Scientist: The target is the ATP synthase epsilon chain from Idiomarina loihiensis: MATQTLNLDVVSAEDKLFSGVVQTVQVTGSEGELGIYPGHAPLLTKIKPGMVRYVSEAGDEELLYVAGGVLEVQPGHVIVLADVAVRGDELDLQEAEAAKKRAEEAIADSGSDVTYAEAIAELSRALAQIDIIRKLKR

The starting antibody Fv, numbered sequentially along each chain, is: VH: EVQLVESGGGLVKPGGSLRLSCAASGYTVDDRPLHWVRQAPGKGLEWIGYIYASFGRIHYNEKFKTRFTISVDKAKNSAYLQMNSLRAEDTAVYYCTRGAGQRRILEYWGQGTLVTVSS VL: DIQMTQSPSSLSASVGDRVTITCRASEDIYDLLAWYQQKPGKVPKLLIYDASNLNTGVPSRFSGTGSGTDYTLTISSLQPEDVATYFCQQKVSRRLTFGQGTKLEIK

Predicted structure:
């Protein structure tokens, strides 16, 4: 029996980062990790900065970073609408560590609830990128 | 089966230009980052840059950025390294290479093409 | 850029010896390190990826260890066919860098 599959689109404002047939999709949702399989019920939800992981038709695992956005699940089709999306192999540890350091400094210096919230969001994005880079080792 | 074949090397005078080709087979050349790496005689490996054509990404070692340009021709399933203002220290074997998946390990190497820059 | 420093730059050893080559990164590379073997007149060949995983077809006498900034390639019992130059490479940055190489000879 053939493995059941999904169509996946990962789209940002600037690009379609992936469009094709996949075996599985995993996405970081607002309430935790979501595994999307063929036959998954319809779903529309916000997603946090984090990973999109998919297994291609050839069996290769691919990782993407998304800076947040919306996940839409339809029968046989998954759409990730991201504000910003970057393929895992385009992330850079030196850049992500610098962003983390800037965010940590901004947290220490924040004088308002707004600047604090912005710094926490930046830290969350940097940590997500570092996590993805470490997972590319496998 | 993934294969990479370089061509276009040869003897060139200082100040000259040369375009190297990398013919890819067994995959579509713009689906993965394709790297250029060189090795001067008796020396180590030096990364030049890569192109990830499907996503419009090109990254260079700053040492080469002003003189070298990487490109892809999808129709010919090939990548190119345009080298300008060549110097004696650019004498090297030039490799194109591709990783397996996203891991930036350089598993697929061409045979290399020799560029000699000499008066 | 992340600088990779190999030691020694060359060595000679006898068949059967245990050989150790080290690689130090200028910052933590999270085990995202590859080792390559380049025999004279040949193209580089991947030996080890992610610091410790043997690539397919690599003899078990090769092993990799290390973490953080310090990594080691070991040949447990040197064979004549192991004459080569060995390179480490970090892959944590999209701007790849290689160690300068370690030339291994048989005495």

Colleague: All structures and changes in binding here come from prediction, not measurement.

Scientist: The first step combines heavy Arg104→Thr with light Asp28→Glu. What happens?

Colleague: Predicted affinity is far lower, so the starting design remains the template. Heavy Arg104, in CDR-H3, hydrogen-bonds to the backbone of target Asp89 and Leu91, while light Asp28 has no stable contact. The variant cannot be placed reliably. Threonine's shorter reach is a plausible cause, though the substitutions are not separated.

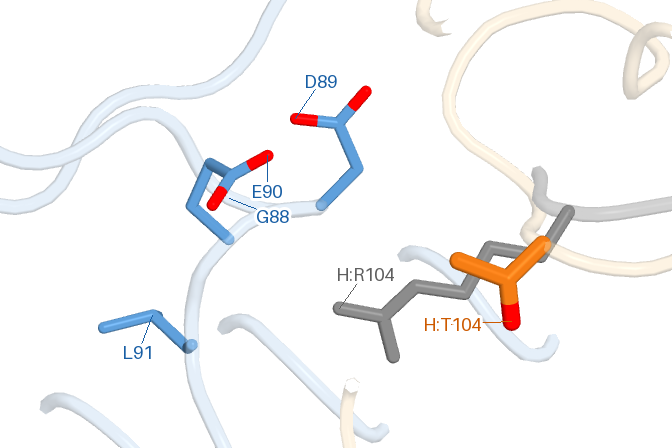
Heavy Arg104→Thr near target Gly88, Asp89, Glu90 and Leu91, with the old side chain gray, the new one orange and target residues blue. Only one of the repeated predictions is pictured each time, with dashes for its possible hydrogen bonds; the text goes by what most predictions agree on, which may be fewer bonds.

Scientist: What about heavy Val29→Ile with heavy Ile58→Thr?

Colleague: The pair is predicted to improve binding and becomes the template. Neither position steadily touches the target, before or after, so the effect is presumably indirect. Heavy Arg57 gains a salt bridge to target Glu90, while heavy His59 loses its hydrogen bond there.

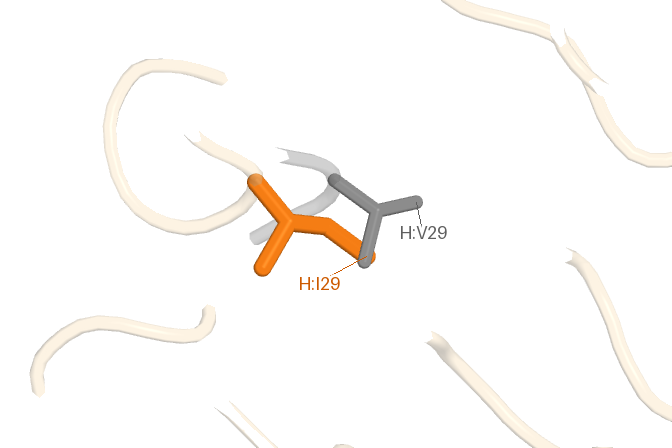
Heavy Val29→Ile, with no target residue close enough to draw.

Scientist: And heavy Tyr52→Val with light Leu32→Glu?

Colleague: This outperforms the template in silico, and both substitutions carry forward. Heavy Val52 gives up tyrosine's hydrogen bond and packing with target Arg87 but still rests against Glu90. Light Glu32 keeps leucine's contacts with target Leu93 and Lys137 and adds a salt bridge to that lysine, as light Asp31 loses its own. The charge pairing may help, but neither substitution can take sole credit.

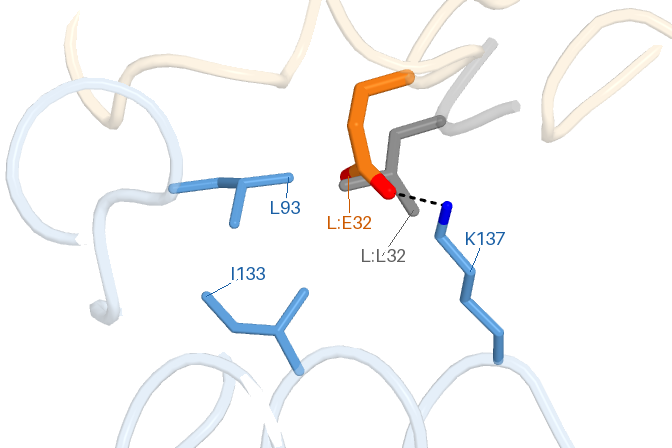
Light Leu32→Glu beside target Leu93, Ile133 and Lys137.

Scientist: How do heavy Arg57→Asn and light Glu32→Phe fare?

Colleague: They are predicted to be strongly deleterious and are dropped. Heavy Arg57, in CDR-H2, bonds to the backbone of target Ala85 and pairs with Glu90; asparagine holds neither contact. Light Phe32 adds packing against target Ile133 but cannot form the salt bridge to Lys137. Extra hydrophobic contact apparently does not replace the lost charge pairs.

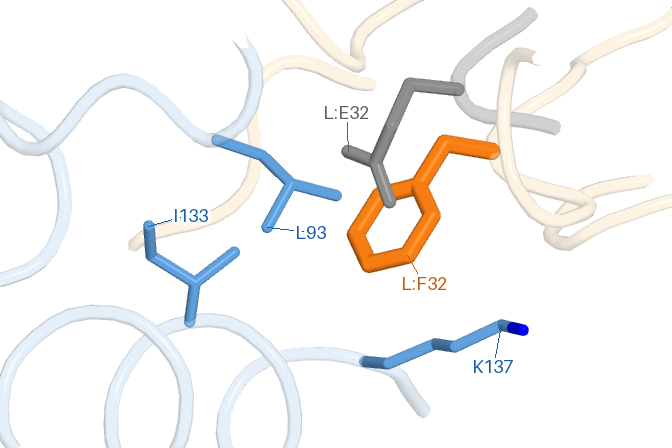
Light Glu32→Phe beside target Leu93, Ile133 and Lys137.

Scientist: Take heavy Arg57→Met with light Ser93→Leu.

Colleague: Predicted affinity falls sharply, and the template stands. No dependable binding arrangement emerges. Methionine lacks the charge that heavy Arg57 offers target Glu90, and leucine lacks the hydroxyl through which light Ser93 bonds to target Asp92. Either loss could matter on this acidic patch.

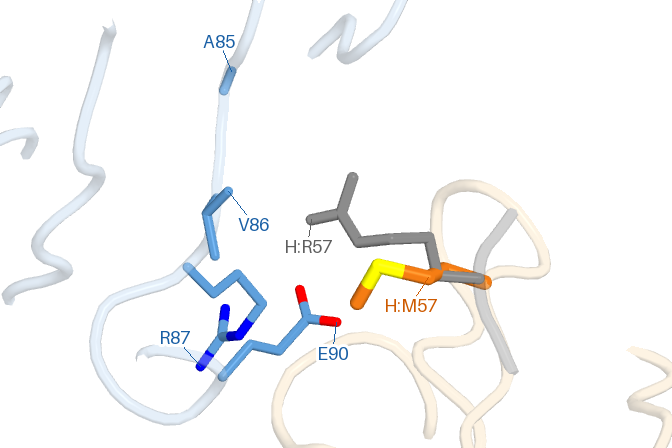
Heavy Arg57→Met, laid onto the earlier design's pose, near target Ala85, Val86, Arg87 and Glu90.

Scientist: What follows from heavy Gln102→His and light Ser93→His?

Colleague: The variant underperforms badly in silico and is set aside, its position on the target uncertain. Heavy Gln102 nestles among target Glu62, Leu63, Asp89 and Leu136, hydrogen-bonding to the Leu63 backbone. Rigid rings may fit poorly there or at light Ser93's contact with target Asp92.

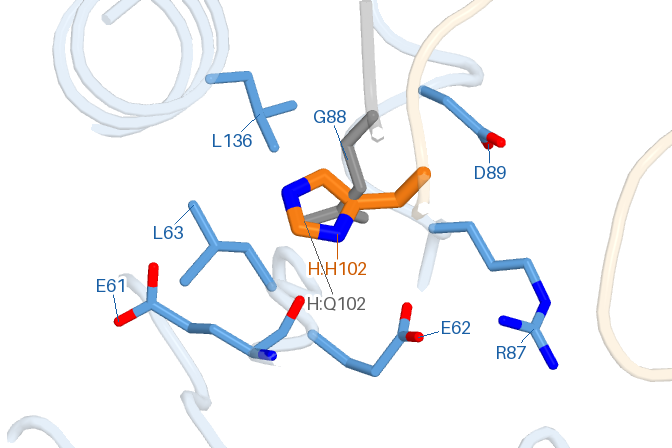
Heavy Gln102→His among target Glu62, Leu63, Asp89, Leu136 and their neighbours.

Scientist: And heavy Gln102→Trp with heavy Arg104→Asn?

Colleague: Together they are predicted to impair binding severely, so neither stays. Again there is no trustworthy model of the complex. Tryptophan may crowd glutamine's site, and asparagine is probably too short for arginine's bonds to the backbone of target Asp89 and Leu91.

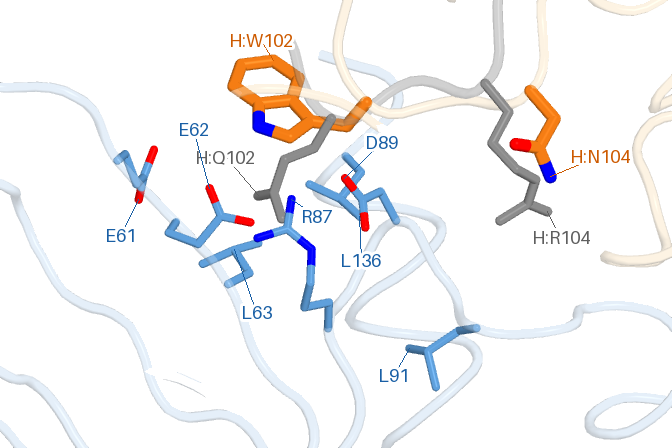
Heavy Gln102→Trp and heavy Arg104→Asn near target Glu62, Leu63, Asp89, Leu91 and Leu136.

Scientist: How about heavy Asp31→Tyr with heavy Gln102→Asn?

Colleague: Predicted affinity is lower, and the template is unchanged. Heavy Tyr31 preserves the hydrogen bond from its backbone to target Arg87. Heavy Asn102, one carbon shorter than glutamine, still touches target Asp89 and Leu136 and bonds to Glu62, but loses Leu63. That suggests length matters, although the tyrosine may contribute.

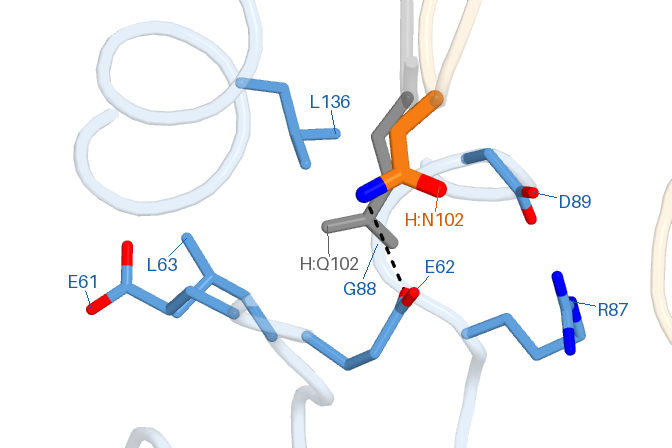
Heavy Gln102→Asn among target Glu62, Leu63, Asp89, Leu136 and their neighbours.

Scientist: What does heavy Gly101→Asn do alone?

Colleague: It is predicted to be deleterious, so glycine stays. Glycine only grazes target Asp89, and asparagine only brushes Arg138. Elsewhere, heavy Tyr50 loses its hydrogen bond to target Glu90, and light Ser93 gains one to Gln94. The contacts explain little; perhaps CDR-H3 needs glycine's backbone freedom.

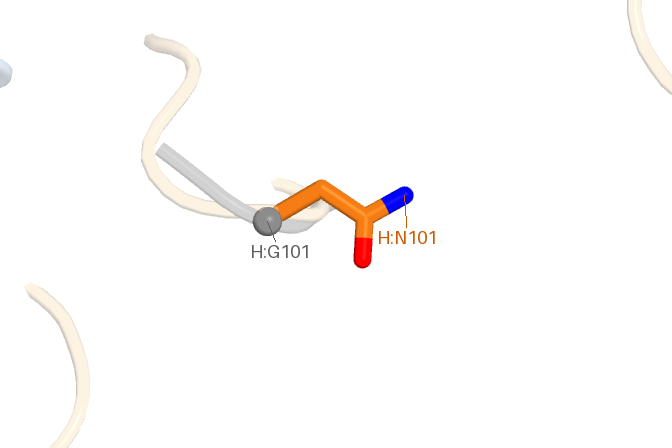
Heavy Gly101→Asn, with no target residue close enough to draw.

Scientist: And heavy Pro33→Ser alone?

Colleague: That is predicted to be beneficial and joins the template. Proline sits against target Asp89, which serine hardly touches, but the neighbours rearrange. Heavy Arg32 gains a salt bridge to target Asp60, heavy Val52 meets Arg87, and heavy Tyr50 moves its hydrogen bond from Glu90 to the Asp89 backbone. Removing proline's constraint may let CDR-H1 settle better.

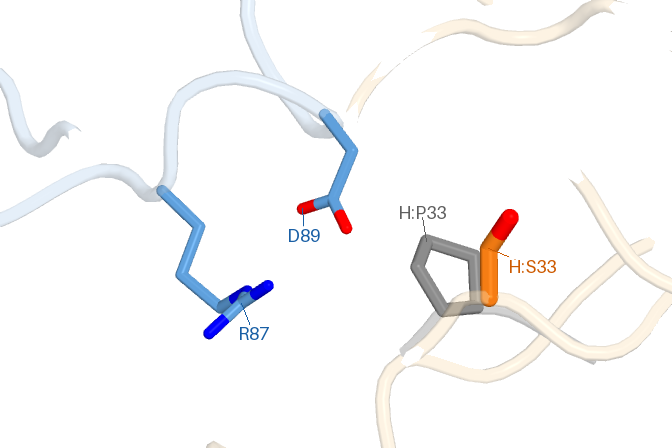
Heavy Pro33→Ser near target Arg87 and Asp89.

Scientist: What comes of heavy Gly56→Asn with heavy Ala100→Lys?

Colleague: The pair is predicted to be neutral and is not adopted. Heavy position 56 has no lasting contact with either residue. Heavy Ala100 skims target Lys137 and Arg138, whereas lysine finds no steady partner, as might be expected beside positive charges.

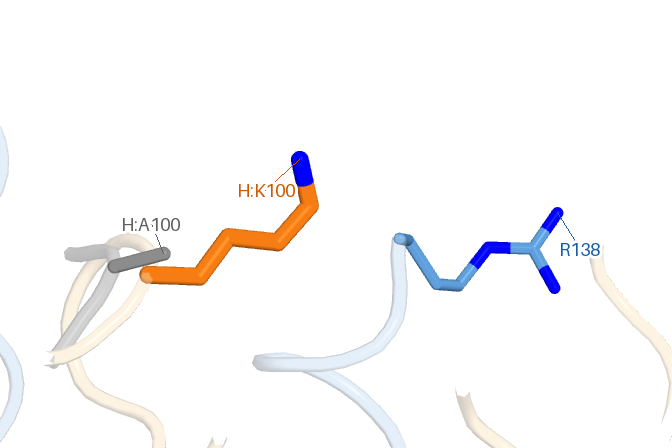
Heavy Ala100→Lys near target Arg138.

Scientist: And heavy Ala100→Lys with heavy Thr28→Asn?

Colleague: Predicted affinity is about the same, so the template holds. Neither new side chain engages the target, and heavy Thr28 has no firm contact to lose. Light Glu32 regains a salt bridge to target Lys137 while heavy Glu107 loses one to Arg138, which may balance out.

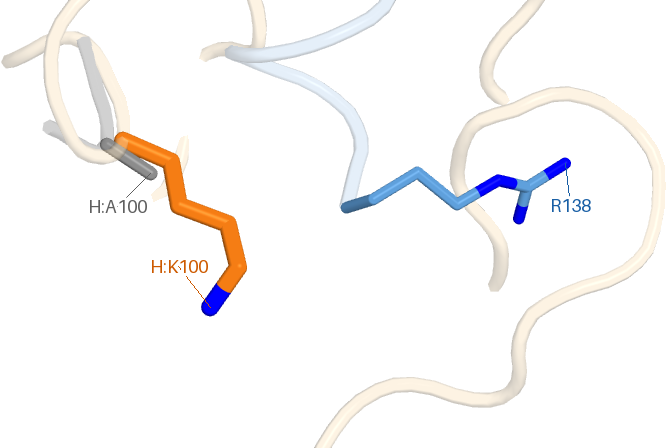
Heavy Ala100→Lys beside target Arg138.

Scientist: What about heavy Arg32→Lys with light Tyr30→Thr?

Colleague: These are predicted to impair binding greatly and are discarded; the variant has no convincing placement. Heavy Arg32 bridges target Asp60 and Glu62, despite the like charge of nearby Arg87, and light Tyr30 lies against target Leu93 and Glu97. Lysine keeps the charge but lacks arginine's broad bonding group, and threonine offers less surface. Either could be responsible.

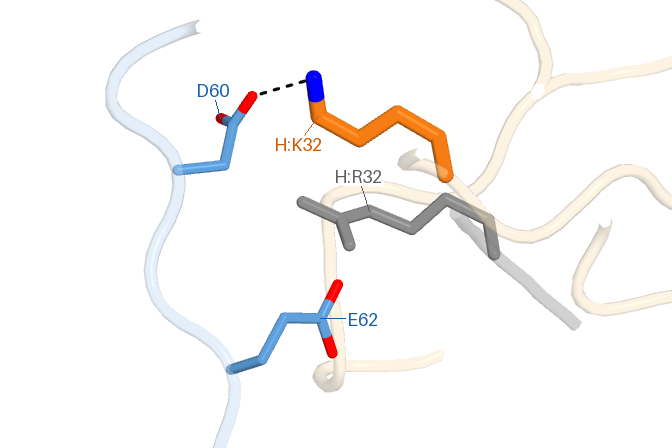
Heavy Arg32→Lys near target Asp60 and Glu62.

Scientist: And heavy Gly56→Asn with light Ile29→Leu?

Colleague: The variant performs on a par with the template in silico and is not kept. Neither position makes sustained target contact, before or after, which fits the apparent tolerance.

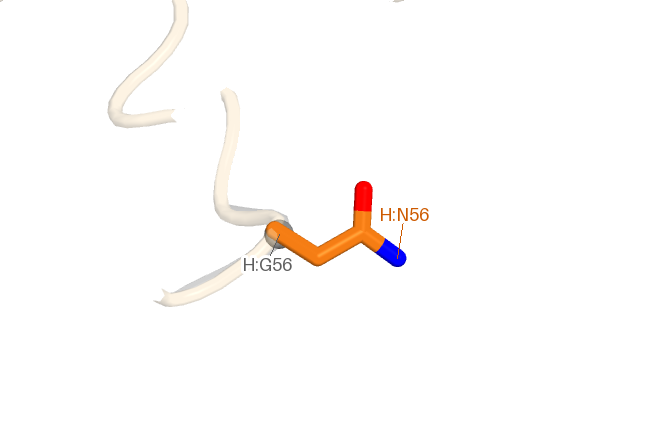
Heavy Gly56→Asn, with no target residue close enough to draw.

Scientist: Which design comes out best overall?

Colleague: The one carrying heavy Val29→Ile, Pro33→Ser, Tyr52→Val and Ile58→Thr, plus light Leu32→Glu. Its predicted affinity is far higher than the starting design's, and its interface is modelled with confidence: VH: EVQLVESGGGLVKPGGSLRLSCAASGYTIDDRSLHWVRQAPGKGLEWIGYIVASFGRTHYNEKFKTRFTISVDKAKNSAYLQMNSLRAEDTAVYYCTRGAGQRRILEYWGQGTLVTVSS VL: DIQMTQSPSSLSASVGDRVTITCRASEDIYDELAWYQQKPGKVPKLLIYDASNLNTGVPSRFSGTGSGTDYTLTISSLQPEDVATYFCQQKVSRRLTFGQGTKLEIK

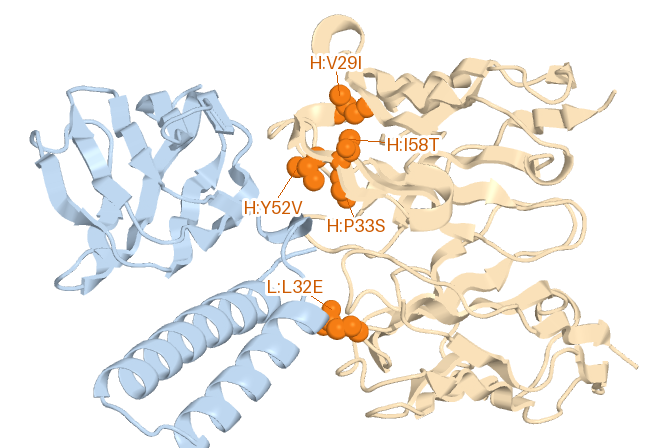
The whole final complex, target pale blue and binder pale orange, with side chains that differ from the start as orange spheres.

Scientist: So what does this target want from a binder?

Colleague: The predictions favor arginines facing its acidic patches: heavy Arg32 at target Asp60 and Glu62, heavy Arg57 at Glu90, heavy Arg104 at the Asp89 and Leu91 backbone, and light Arg94 at Glu95. The target's basic tail pairs with acids, light Glu32 now meeting Arg134 and heavy Glu107 meeting Arg138.

They also favor a slender, long amide at heavy 102, a small hydroxyl at light 93, glycine at heavy 101 and serine over proline at heavy 33. Aromatic packing comes from heavy Phe55 against target Leu17, Phe18 and Leu64, and from light Tyr30 against target Leu93.

Avoid shortening or neutralizing the heavy Arg32, Arg57 and Arg104 side chains, or putting bulk at heavy 102 and light 93, bearing in mind that these warnings all rest on paired substitutions.